# Designing a nanobody against FlhC

The surface this nanobody covers on FlhC, a flagellar transcriptional regulator from Trinickia, combines a largely nonpolar helical face with a neighbouring cysteine-rich stretch of loops and strand. No structure or outcome here comes from an experiment; all are computed predictions.

Target sequence: MKPSAANAAKKSVAEDAQQVLRAIELIELGARMQVLETELTLPRERMIRLYHELKGKAPPRGLLPSSADWYMTWLANIHSSLFYNAYLFMRHDAGETHLDALTKAYRVYVEHCRTAGAERLLDLTRAWTLVRFFGADIVQMAPCSRCRGKFVAYKYDLCDGMVCGACCPPPRAGKTSKAAAARAAETPEIA

Starting nanobody: QVQLVESGGGLVQAGGSLRLACIASGRDVFLLSTAWFRQAPGKEREFVAAILFFPDRTYYGESVKGRFTISRDNAKNTVYLQMNRLKPEDTAVYFCAAQHFLADYVDKPKQYGFWGQGTQVTVSS

Numbering runs sequentially along each chain, not by an antibody scheme. FlhC residues are marked "target"; all others belong to the nanobody. Each candidate is compared with the parent sequence, the best design up to that point.

## 1. K110E

K110 in CDR3 only grazes target R148. What does reversing its charge do?

Result: The candidate is a much poorer predicted binder, with no reliable placement on the target. So slight a contact does not explain this, though the lysine may support the loop's shape.

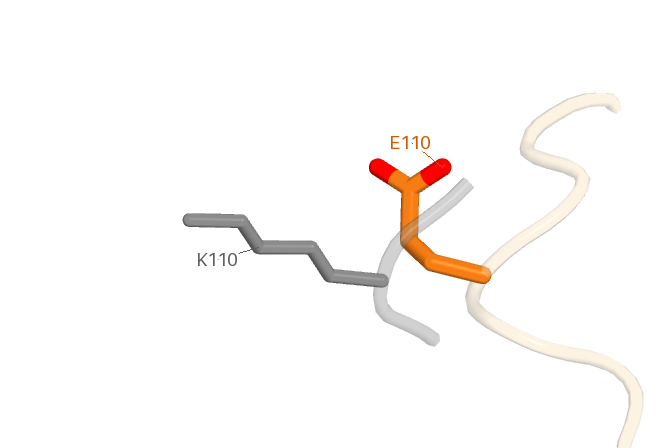
K110E, with no target residue close enough to draw; close-ups show the old side chain in gray, the new in orange and target residues in blue. In every panel, a dashed line is a polar contact in that particular model; the discussion ignores those that don't recur across predictions.

## 2. D28N and Q99R

D28 in CDR1 rests against target A166, and Q99 in CDR3 against target G149. How do asparagine and arginine fare?

Result: The pair is predicted to be helpful and enters the parent sequence. N28 adds a hydrogen bond to the backbone of target A166, while R99 reaches target C147 as well as G149. An amide can donate a hydrogen bond where aspartate cannot, and arginine is longer than glutamine, but neither mutation can be credited alone.

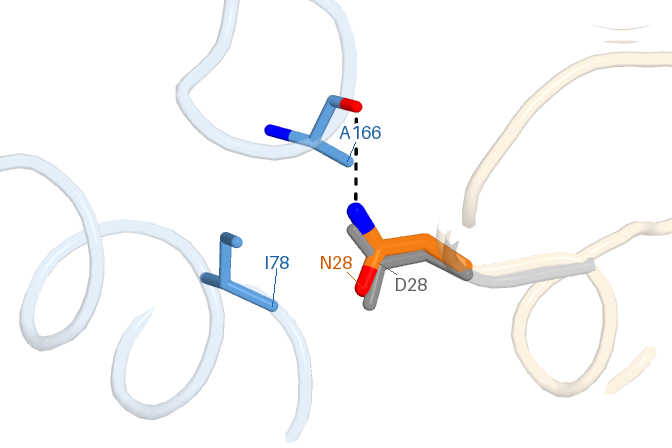
D28N beside target I78 and A166.

## 3. F30L

F30 in CDR1 lies on target A116. What happens with a smaller nonpolar side chain?

Result: This is a better predicted binder, and L30 is carried forward. The leucine only brushes target H112, so contacts do not explain the gain; it may fit beside the helix more easily.

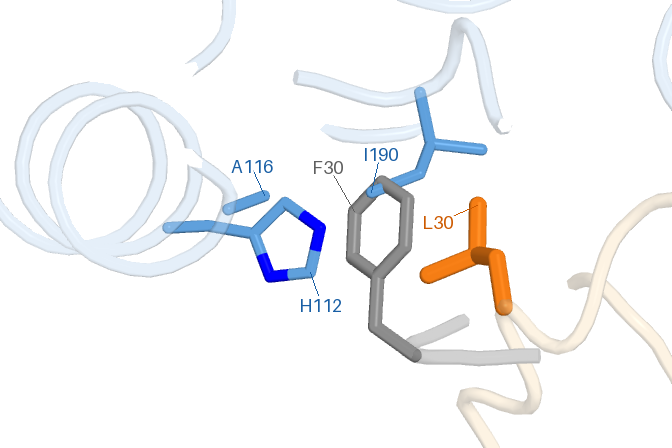
F30L with target H112, A116 and I190.

## 4. L102G

L102 in CDR3 leans on target N85, and its backbone hydrogen-bonds to target N85 and K150. What if its side chain goes?

Result: The mutation is predicted to be harmful. G102 hardly meets target N85 and both bonds disappear, perhaps because glycine loosens the loop as well as removing nonpolar surface.

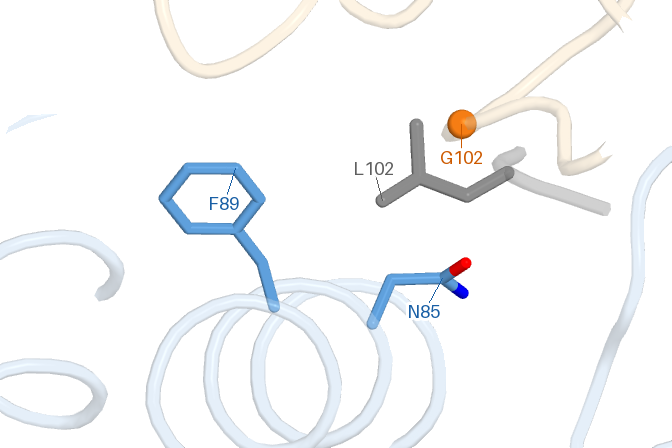
L102G near target N85 and F89.

## 5. F54T and H100P

F54 in CDR2 covers target A86, F89 and V108, while H100 in CDR3 meets target C147 and A166. What do threonine and proline do here?

Result: A far poorer predicted binder emerges, without a dependable bound structure. Threonine may suit the nonpolar patch badly, and proline may distort CDR3; this candidate cannot separate the two.

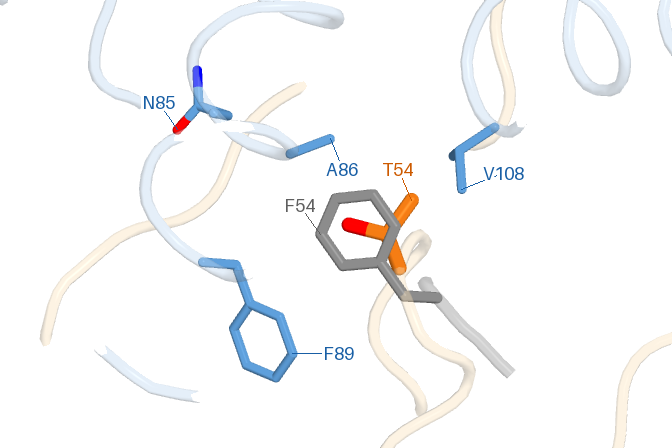
F54T facing target N85, A86, F89 and V108.

## 6. F54I

Again F54 starts against target A86, F89 and V108. How does isoleucine compare?

Result: The mutation is predicted to be helpful and joins the parent sequence. I54 keeps target A86 and F89, P55 takes over target V108, and the F53 backbone gains a hydrogen bond to target H112. A compact nonpolar residue probably lets CDR2 settle more snugly.

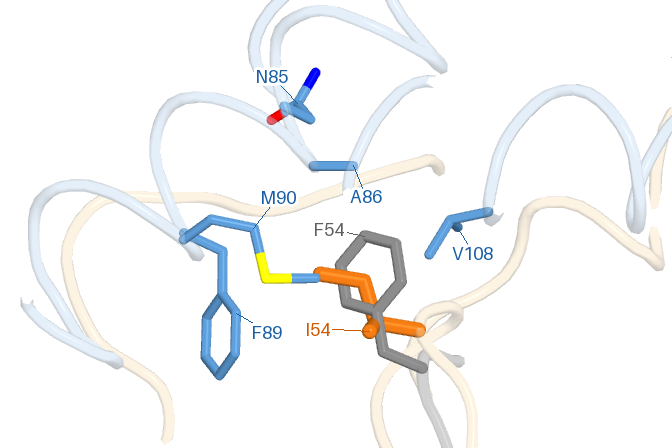
F54I among target A86, F89, M90 and V108.

## 7. L102K and D104Q

In CDR3, L102 now touches target N85 and F89 while keeping its backbone bonds, and D104 forms a salt bridge with target K150. What follows from making this stretch more positive?

Result: The candidate is a poorer predicted binder. K102 lies against target L88 and F89 without the backbone bonds, and Q104 makes no lasting contact. Either the shifted loop or the missing salt bridge could be responsible.

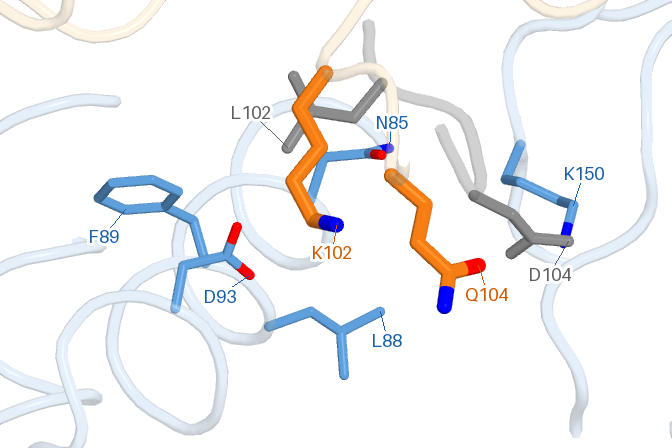
L102K and D104Q with target N85, L88, F89 and K150.

## 8. Y112W

Y112 in CDR3 skims target C147 and R148. Does a larger ring matter?

Result: The swap is predicted to be harmless but no improvement, so the parent sequence stands. W112 skims the same residues, suggesting the extra surface goes unused.

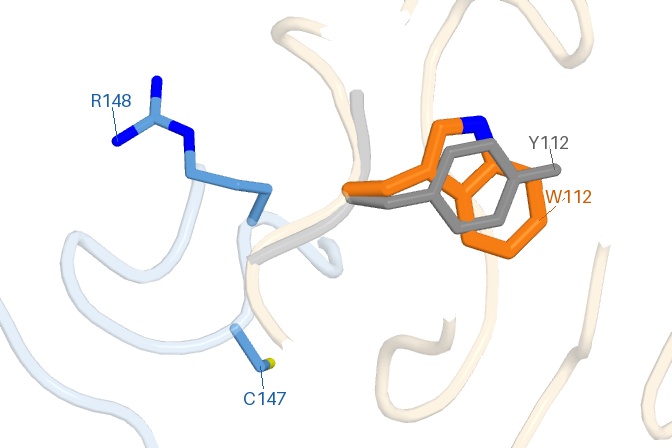
Y112W next to target C147 and R148.

## 9. L52F

L52 in CDR2 sits against target F89. How does an aromatic ring do there?

Result: Phenylalanine is predicted to be harmful. F52 has no consistent target contact, and the F53 backbone bond to target H112 is lost. The bulkier ring may displace the loop.

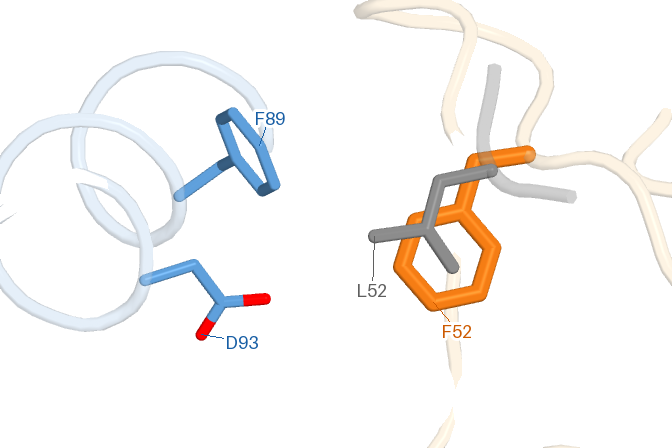
L52F near target F89 and D93.

## 10. N28A and L30S

In the current parent sequence, N28 bonds to the backbones of target A166 and A191 and touches target I190, while L30 rests on target T115 and A116. What if both shrink?

Result: Together they make a much poorer predicted binder. A28 retains only its contact with target A166, and S30 hydrogen-bonds to target H112. Those new bonds apparently cannot offset the lost amide and nonpolar contacts, though each mutation's share is unknown.

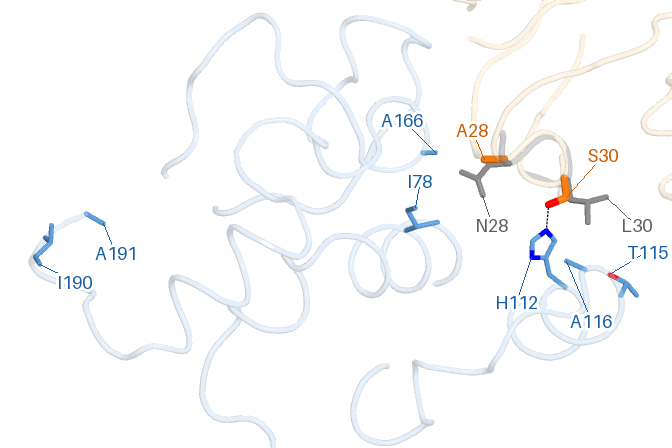
N28A and L30S with target H112, T115, A116, A166, I190 and A191.

## 11. L102Q

L102 contacts target N85 and F89, with backbone bonds to target N85 and K150. What does a polar residue of similar size do?

Result: This is a poorer predicted binder. Q102 preserves the backbone bonds but loses target F89. Alongside the glycine and lysine candidates, this suggests leucine's nonpolar side chain matters in its own right.

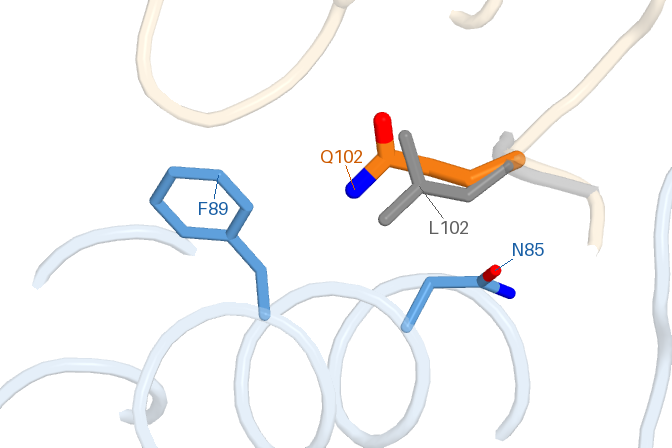
L102Q beside target N85 and F89.

## 12. L30Y and R57F

L30 in CDR1 touches target T115 and A116, and R57 in CDR2 lies along target F89. How do aromatic replacements fare?

Result: The combination is predicted to be very harmful. Y30 meets target H112 and A116, F57 keeps target F89, and both N28 and L31 lose target I190. Crowding at position 30 would fit leucine's advantage over phenylalanine, but R57F may also contribute.

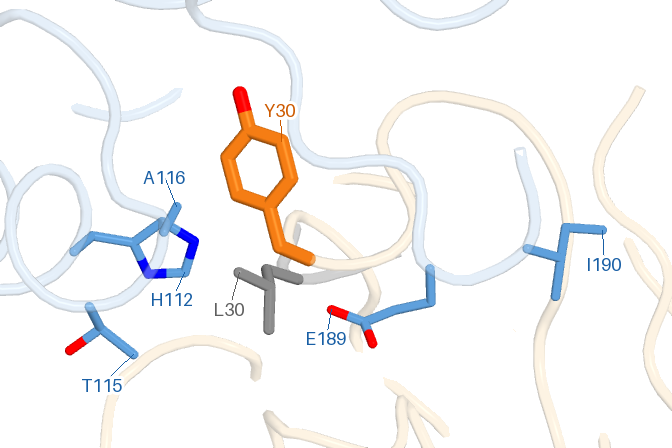
L30Y among target H112, T115, A116 and I190.

## 13. R27N

R27 in CDR1 rests on target P169. What does a shorter, neutral residue change?

Result: The candidate is about as good a predicted binder as the parent sequence, which stays. N27 has no persistent target contact, so the touch on target P169 seems dispensable.

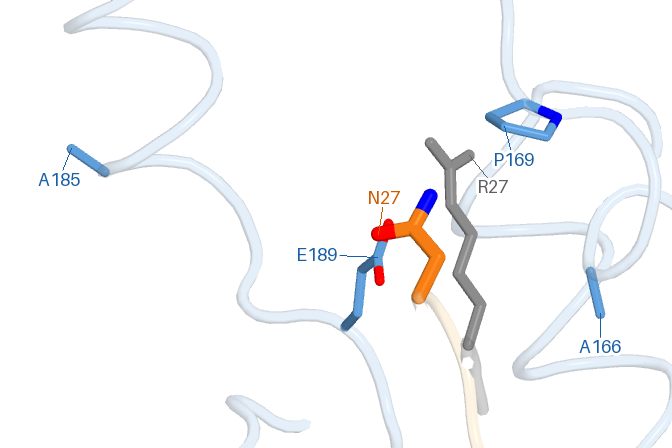
R27N with target A166, P169, A185 and E189.

## 14. Y59H and F101L

Y59 in CDR2 lightly touches target F89 and D93, while F101 in CDR3 spans target S81, L82 and N85. What happens when both get smaller?

Result: The pair is predicted to be strongly harmful. H59 just grazes target D93, L101 loses target N85, and the L102 backbone bond to that residue also goes. The F101 ring may brace CDR3 against the helix, although its effect is not isolated.

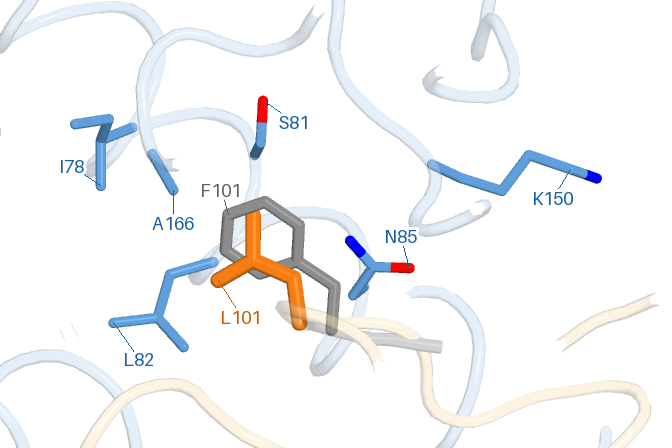
F101L against target S81, L82 and N85.

## 15. I54P

I54 in CDR2 contacts target A86 and F89. How does rigid proline compare?

Result: Proline is predicted to be harmless, with no gain, and I54 stays. P54 meets target L82, N85 and A86, while P55 picks up target F89 and M90. The loop seems able to keep the patch covered with a different nonpolar arrangement.

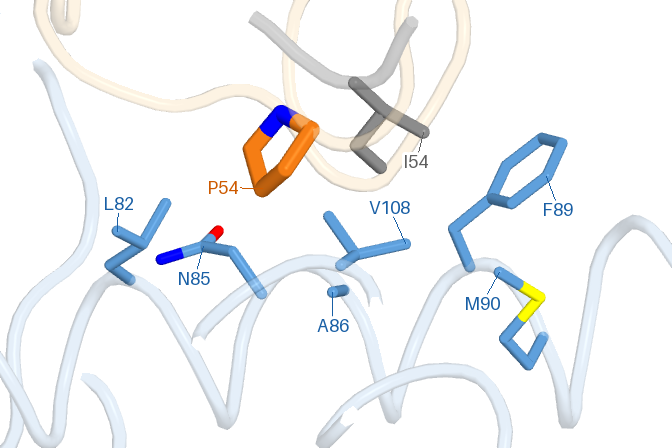
I54P with target L82, N85, A86, F89 and M90.

## 16. I54T

Starting again from I54 on target A86 and F89, what does a similarly branched residue bearing a hydroxyl do?

Result: The candidate is a far poorer predicted binder. T54 leaves both residues and only brushes target V108. Since phenylalanine, isoleucine and proline all serve here, polarity is the likely problem, and threonine alone could account for the outcome of candidate 5.

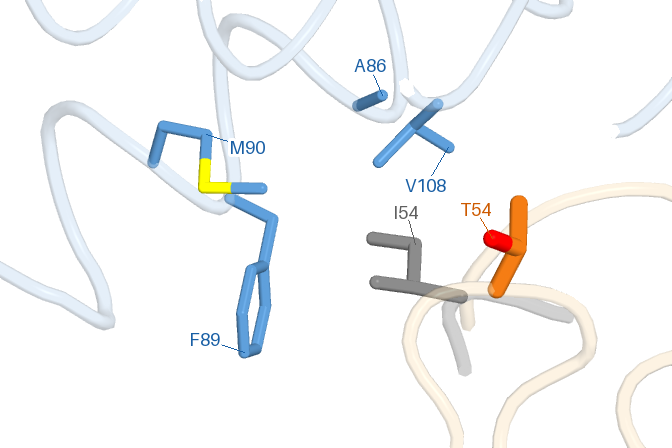
I54T near target A86, F89, M90 and V108.

## 17. L31K and F53I

L31 in CDR1 touches target L82 and I190. F53 in CDR2 covers target L82, N85 and H112, bonding to the last through its backbone. What do lysine and isoleucine bring?

Result: These mutations are predicted to be very harmful together. K31 moves to target H112, while I53 makes only faint contact with target L82 and H112 and loses the bond. Uncovering target L82 is a plausible cause, though neither mutation is tested alone.

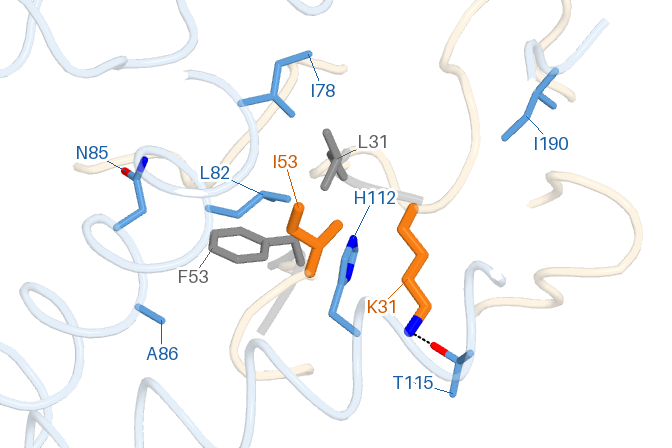
L31K and F53I with target L82, N85, H112 and I190.

## The best design

Candidate 6, carrying D28N, F30L, F54I and Q99R, is the best overall. It is a far better predicted binder than the starting nanobody, and its interface is modelled with confidence.

Final nanobody: QVQLVESGGGLVQAGGSLRLACIASGRNVLLLSTAWFRQAPGKEREFVAAILFIPDRTYYGESVKGRFTISRDNAKNTVYLQMNRLKPEDTAVYFCAARHFLADYVDKPKQYGFWGQGTQVTVSS

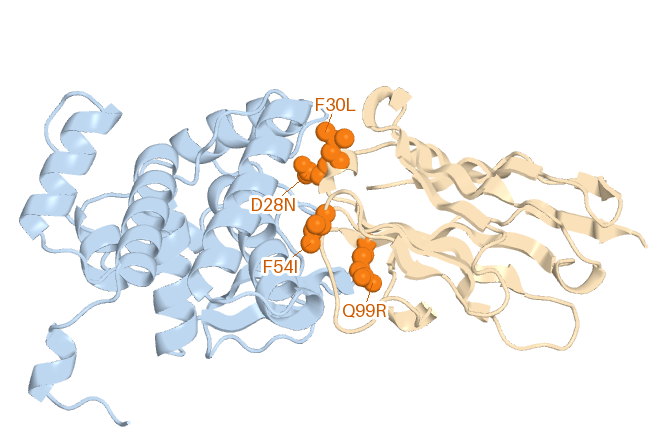
The final complex, with the target in pale blue, the nanobody in pale orange and side chains that differ from the start as orange spheres.

## What this target wants

On the helical face, the predictions favor nonpolar side chains of well-matched size. Position 54 does well with isoleucine or proline near target A86, and leucine is preferred at 30, 52 and 102. L31, F53 and F101 cluster around target L82 and look worth keeping, although each was changed only in a pair.

Along the cysteine-rich stretch, the favored design uses N28 to bond to the target backbone, R99 and H100 to cover target C147, and D104 to pair with target K150; this evidence also comes from paired mutations. The backbones of L102 and G113 bond to target K150 and C147 respectively. Positions 27 and 112 tolerate the substitutions tried.

The predictions argue against threonine at 54, glycine or glutamine at 102, aromatic bulk at 30 or 52, and glutamate in place of K110, even though that lysine scarcely reaches the target.